The target is a peptidase from Pseudomonadota.

Target sequence: MIATIRHKGLRHLYERGETHGVSGDQIKRLRRILILLDNAASLDDLDAMPGMRLHPKTGDLKGMWSLSVTGNWRVVFRFDDGDVNDVDLLDYH

Starting binder: QPLKDAELLDNLILEMIAKAQKPRVERARKESGKVDEVTENRLRMLQEVIEEVKVPLKKSLKQ

In silico complex, binder last:
Amino acid sequence: MIATIRHKGLRHLYERGETHGVSGDQIKRLRRILILLDNAASLDDLDAMPGMRLHPKTGDLKGMWSLSVTGNWRVVFRFDDGDVNDVDLLDYH
Amino acid sequence: QPLKDAELLDNLILEMIAKAQKPRVERARKESGKVDEVTENRLRMLQEVIEEVKVPLKKSLKQ
């Protein structure tokens, strides 16, 4: 279950369904990612979805995971025993 | 078309997750007796995802 979200616009989408804090072309994808993260029991549930392209982060984000949104945009998060924390929406160049 | 197949599989899994989880969230809301904005939005998102992925799946099956 999602416990904490760093990104303000994504947090408002999750908590209130408000879309103004994220790009309109990302809304459907972000809802699907939020449902997935909120209901995943293990990383295997995330990895079973080839379109999401789950992979681990390295370096300064070691201990976090990444899912693809659109283009270079990613959702990153920590996953510990069904709890999802520090959910963030990042643009990677 | 590999990308269409990956999206179709993702949508089937998402529909299965949402359909399994929606009644569990509804039961937890009922048993708690609380009206909670986050829980209400979680239920709305679960239903929206079910309807969004079901429509593309129906089109695929009719082709």

None of these binders has been made or tested; every structure and binding effect is a prediction.

## Step 1: Glu37Ala

When you put Glu37Ala into the binder, predicted affinity falls sharply. Glu37, on the binder's second helix, rests against the target's Arg16, and the variant has no reliable pose. Losing a negative charge beside that arginine may be the cause.

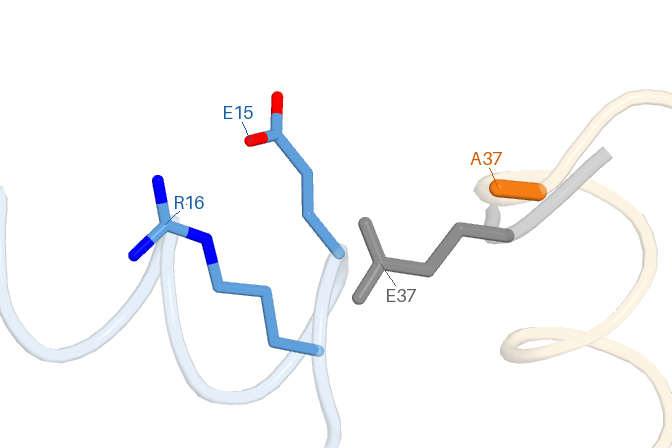
Glu37Ala near the target's Glu15 and Arg16, with the old side chain gray, the new one orange and target residues blue. Here and below, any dashes link polar atoms that lie close in one sampled model; some don't hold up in repeat predictions, and the text doesn't count them.

## Step 2: Glu37Lys and Val53Thr

Introducing Glu37Lys and Val53Thr greatly lowers predicted affinity. The model cannot place this variant with confidence. Lysine could repel the target's Arg16, though threonine also replaces a valine that grazes the target's Arg32.

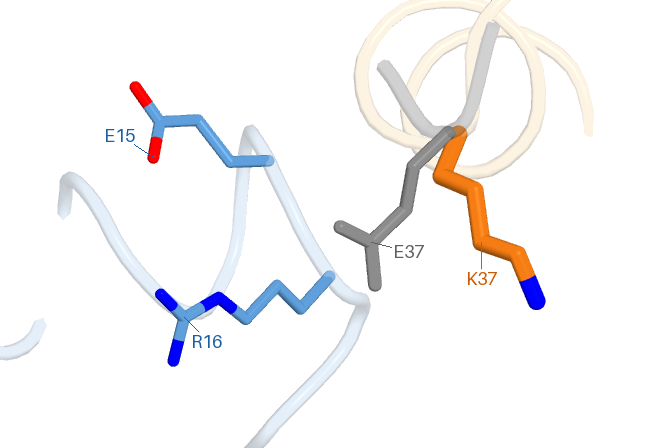
Glu37Lys, overlaid on the earlier pose, near the target's Glu15 and Arg16.

## Step 3: Leu14Met

The Leu14Met variant should bind more tightly than the starting design, and becomes the running best. On the first helix, methionine keeps leucine's contacts with the target's Arg32 and Met49 and adds Ile35. Its longer, flexible side chain probably fits this greasy patch better.

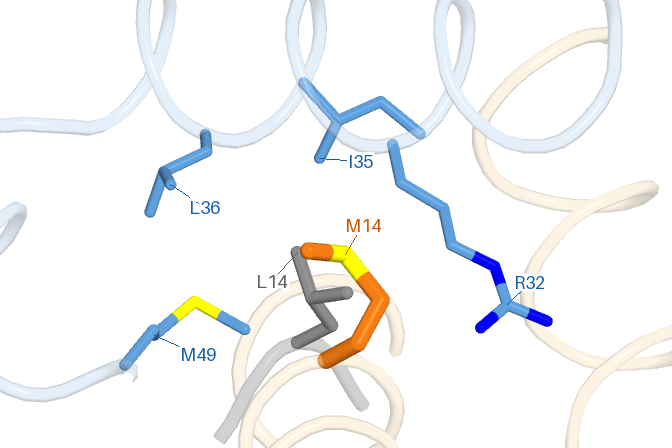
Leu14Met among the target's Arg32, Ile35, Leu36 and Met49.

## Step 4: Asp10Leu and Glu48Asp

With Asp10Leu and Glu48Asp in the binder, predicted affinity drops steeply. No dependable pose emerges. Leucine's side chain cannot replace Asp10's hydrogen bond to the backbone of the target's Gly51, and the shorter Asp48 may struggle to keep Glu48's salt bridge with the target's Arg31.

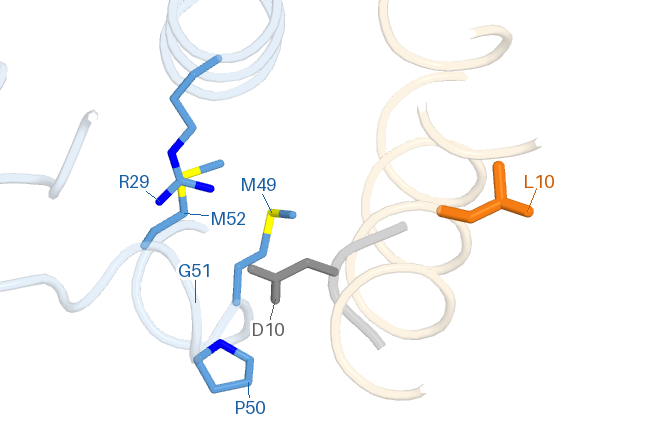
Asp10Leu, overlaid on the earlier pose, near the target's Met49, Pro50 and Gly51.

## Step 5: Asp10Ala

Introducing Asp10Ala alone cuts predicted affinity severely. The pose is again uncertain. Alanine adds no bulk, so the likely problem is losing aspartate's hold on the target's loop at Met49 and Gly51.

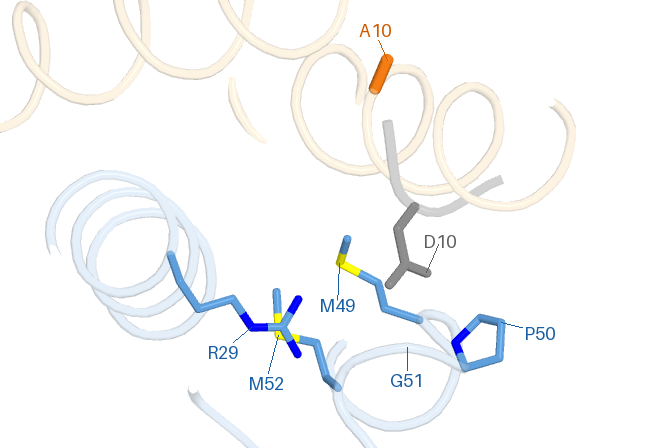
Asp10Ala, overlaid on the earlier pose, near the target's Met49, Pro50 and Gly51.

## Step 6: Asn11Asp, Gln21Tyr and Pro56Ala

The variant with Asn11Asp, Gln21Tyr and Pro56Ala should bind more tightly, and becomes the running best. Asp11 turns a hydrogen bond with the target's Arg32 into a salt bridge. Where Gln21 only brushed the target's Asn39, Tyr21 lies against both Asn39 and Asp38, hydrogen bonding to Asp38's side chain and backbone. Ala56 just reaches the target's Arg32.

Any of these could contribute. The binder's Glu37 also leaves the target's Arg16, so that contact alone may not explain step 1.

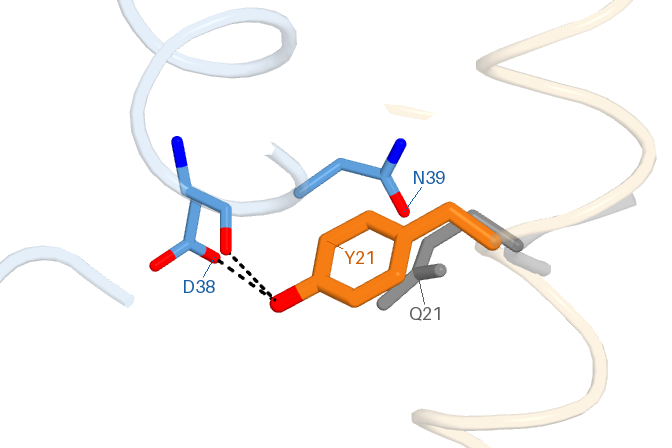
Gln21Tyr beside the target's Asp38 and Asn39.

## Step 7: Asp11Glu, Leu46Lys and Glu52Lys

When you add Asp11Glu, Leu46Lys and Glu52Lys, predicted affinity plunges. There is no trustworthy pose, and each mutation is a suspect. Glu11 lengthens the partner of the target's Arg32, Lys46 puts a charge where leucine met the target's Ile35, and Lys52 brings positive charge toward the target's Lys28.

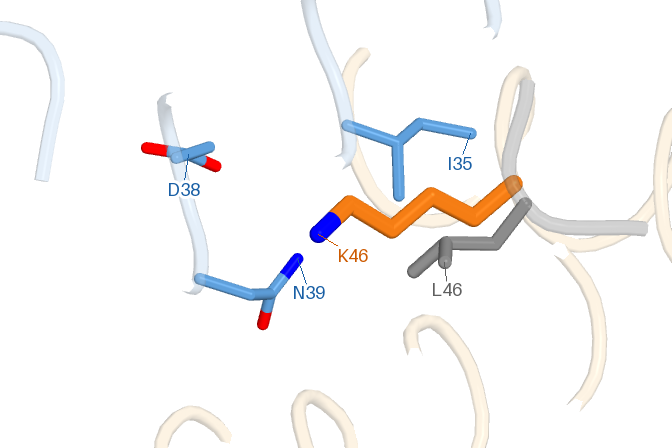
Leu46Lys near the target's Ile35, Asp38 and Asn39.

## Step 8: Asp10Ala and Tyr21Ser

Introducing Asp10Ala and Tyr21Ser lowers predicted affinity. Ala10 touches the target's Pro50 but gives up Met49 and the Gly51 hydrogen bond. Ser21 hydrogen bonds to the target's Asn39 but loses tyrosine's contacts with Asp38. Both losses plausibly matter.

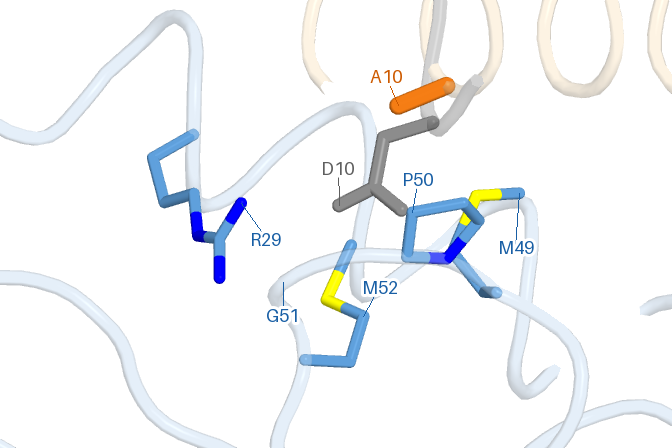
Asp10Ala near the target's Met49, Pro50 and Gly51.

## Step 9: Leu9Tyr and Glu48Ile

The variant with Leu9Tyr and Glu48Ile should bind more tightly, and takes over as the running best. Tyr9 sits on the target's Pro50 as leucine did, and aromatic rings often stack well on proline. Ile48 trades the salt bridge with the target's Arg31 for nonpolar contact. That bridge appears dispensable, though neither mutation can be credited alone.

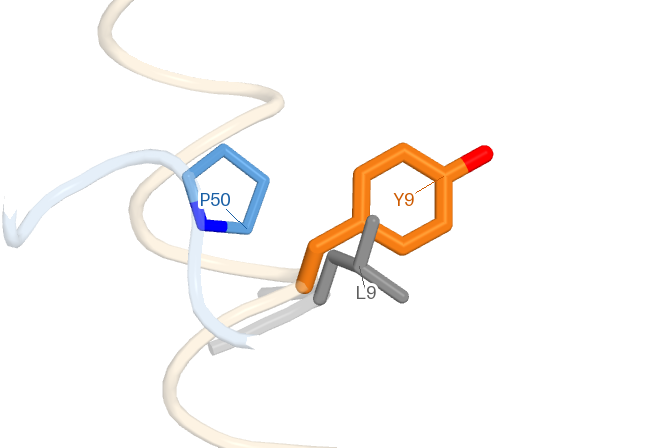
Leu9Tyr beside the target's Pro50.

## Step 10: Asp10Leu, Asn41Tyr and Glu52Gln

Put Asp10Leu, Asn41Tyr and Glu52Gln into the binder, and predicted affinity falls a long way. No firm pose results. Asn41 hydrogen bonds to the backbone of the target's Leu13, Tyr14 and Gly17, an arrangement a bulky tyrosine is unlikely to copy. The variant also removes Asp10 and the charge behind Glu52's salt bridge to the target's Arg31, so the blame cannot be divided.

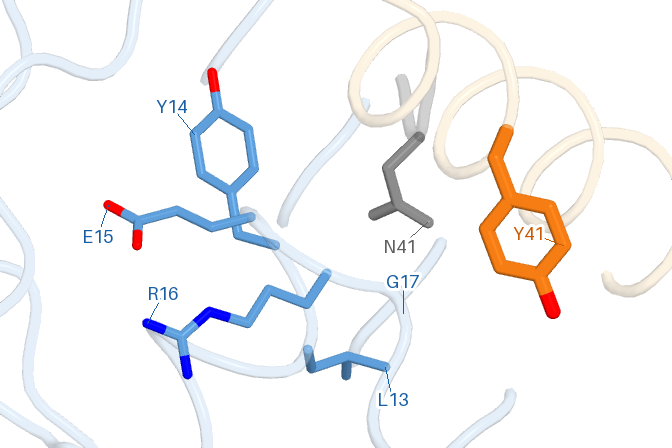
Asn41Tyr, overlaid on the earlier pose, near the target's Leu13, Tyr14 and Gly17.

## Step 11: Arg24Lys and Val53Gln

Introducing Arg24Lys and Val53Gln sharply reduces predicted affinity. Lys24 loses arginine's faint contact with the target's Asn39, while Gln53 grazes the target's Arg32 as valine did. Nearby contacts shift both ways, and none of this explains so large a drop.

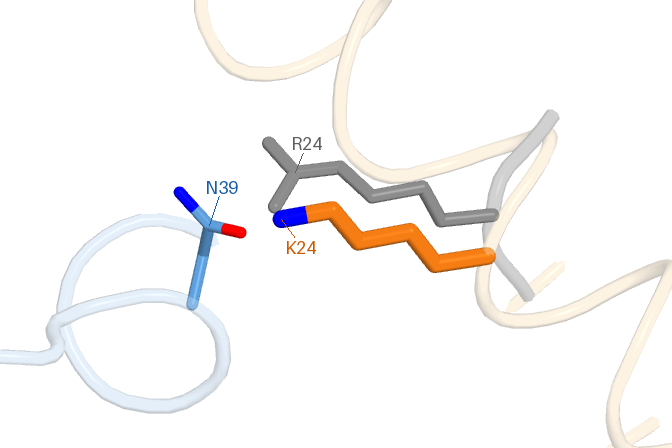
Arg24Lys near the target's Asn39.

## Step 12: Asp10Leu, Val38His and Met45Trp

The variant with Asp10Leu, Val38His and Met45Trp should bind far less tightly. Its position on the target is unresolved. Met45 nestles among the target's Arg31, Leu34 and Ile35, and Val38 against the target's Tyr14 and Glu15. Larger rings may crowd both sites, but losing Asp10 could be enough.

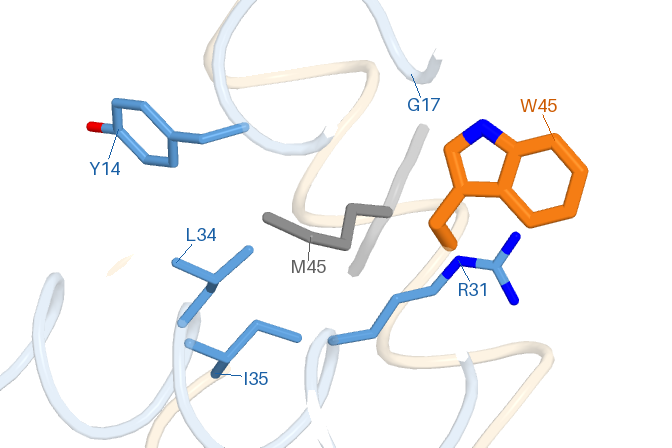
Met45Trp, overlaid on the earlier pose, near the target's Arg31, Leu34 and Ile35.

## Step 13: Met14Gln and Val38Tyr

When you put in Met14Gln and Val38Tyr, predicted affinity drops heavily. The model finds no convincing pose. Gln14 brings a polar amide to the patch around the target's Ile35 and Met49, while Tyr38 may be too large beside the target's Tyr14 and Glu15.

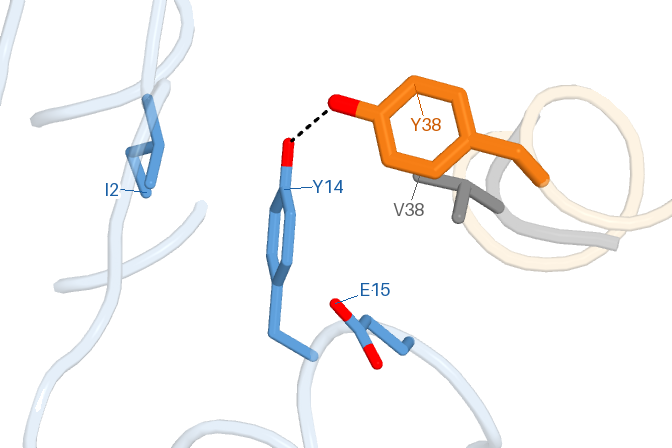
Val38Tyr near the target's Ile2, Tyr14 and Glu15.

## Step 14: Arg24Tyr and Val53Leu

Introducing Arg24Tyr and Val53Leu leaves predicted affinity about the same, so the running best stays. Tyr24 loses the light touch on the target's Asn39, while Leu53 meets the target's Arg32 more fully than valine. Compared with step 11, this suggests some tolerance here, depending on the replacements.

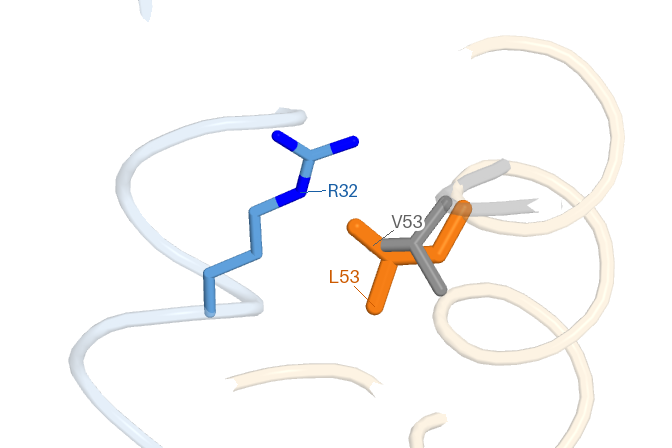
Val53Leu beside the target's Arg32.

## Step 15: Leu46Met

The Leu46Met variant should bind less tightly than the running best. Methionine still touches the target's Ile35, but the binder's Tyr9 and Ile17 lose the target's Pro50 and Asn39, and Tyr21 loses a hydrogen bond to the target's Asp38. Despite some new contacts, leucine's branched shape may seat the helices better.

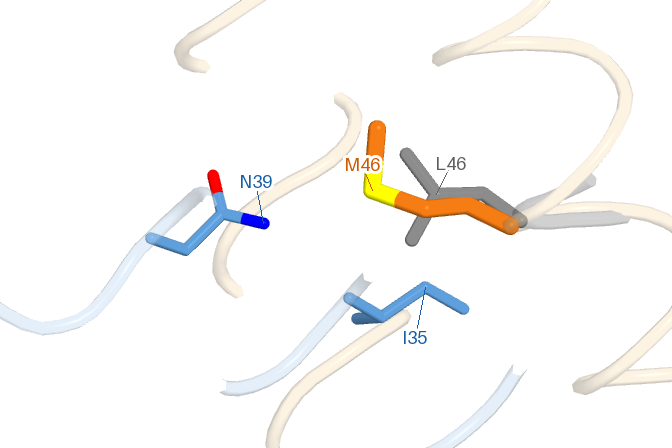
Leu46Met near the target's Ile35 and Asn39.

## Step 16: Asp10Ala

With Asp10Ala in the current running best, predicted affinity falls steeply. This time a pose is available: alanine touches the target's Pro50 but loses Met49 and the Gly51 hydrogen bond. The gains since step 5 apparently cannot replace that anchor.

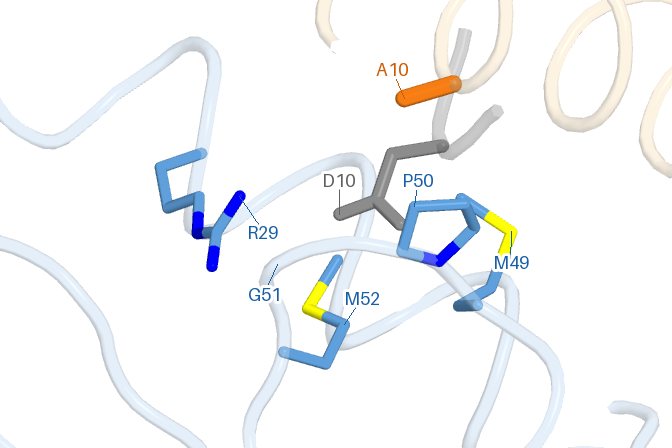
Asp10Ala near the target's Met49, Pro50 and Gly51.

## Step 17: Ile17Glu and Ile48Met

Introducing Ile17Glu and Ile48Met keeps predicted affinity roughly level, and neither is carried forward. Glu17 gives up isoleucine's contact with the target's Asn39, while Met48 stays against the target's Arg31. Other contacts may compensate, including a new hydrogen bond from the binder's Arg24 to that asparagine's backbone.

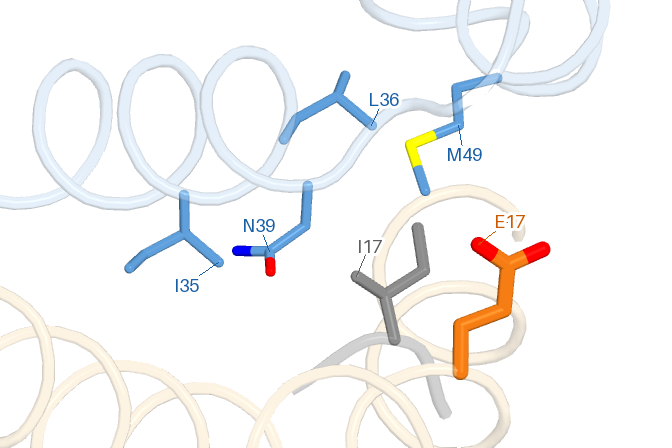
Ile17Glu near the target's Ile35, Leu36, Asn39 and Met49.

## Step 18: Ala28Glu

The Ala28Glu variant should bind more tightly, and becomes the running best. Alanine had no lasting target contact, and glutamate only skims the target's Met1. The binder's Tyr21 gains a hydrogen bond to the backbone of the target's Asp38, and Arg42 settles against the target's Tyr14, while Met14 loses the target's Ile35. These shifts do not clearly explain the gain.

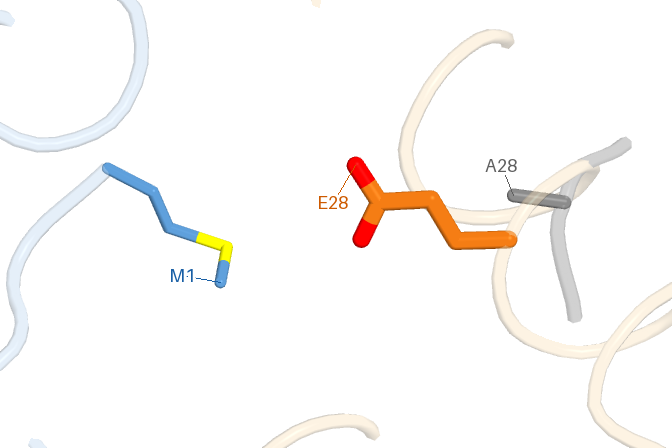
Ala28Glu near the target's Met1.

## What the predictions favor

The best design overall carries Leu9Tyr, Asn11Asp, Leu14Met, Gln21Tyr, Ala28Glu, Glu48Ile and Pro56Ala. It has a confidently modelled interface and is predicted to bind far more tightly than the start.

Final binder: QPLKDAELYDDLIMEMIAKAYKPRVERERKESGKVDEVTENRLRMLQIVIEEVKVALKKSLKQ

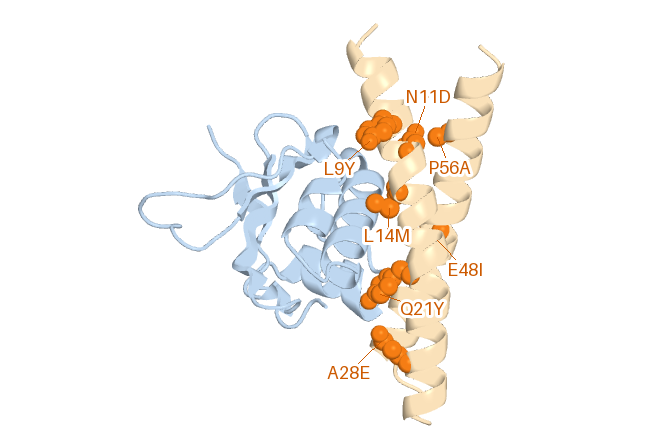
The final complex, with the target pale blue, the binder pale orange and side chains that differ from the start as orange spheres.

On the binder's first helix, the predictions favor Asp10 hydrogen bonding to the target's Gly51 backbone and flexible, nonpolar Met14 against the target's Arg32 and Met49. Glu28 also helps, for unclear reasons. Tyr9 on the target's Pro50, Asp11 paired with its Arg32 and Tyr21 on its Asp38 and Asn39 all belong to improved designs, though each arrived with other mutations.

On the second helix, the modelled interface uses Asn41's small amide to grip the target's backbone, and nonpolar Met45, Leu46 and Val49 to cover the target's Ile35. The binder's Arg42 and Glu52 pair with the target's Asp38 and Arg31 respectively, while position 48 accepts a nonpolar side chain.

The clearest things to avoid are replacing the binder's Asp10 or Glu37 and changing Leu46, even to methionine. With less certainty, because these came in combinations, the predictions also disfavor large rings at binder positions 38, 41 and 45, a polar residue at 14, and positive charge at 52, facing the target's Lys28 and Arg31.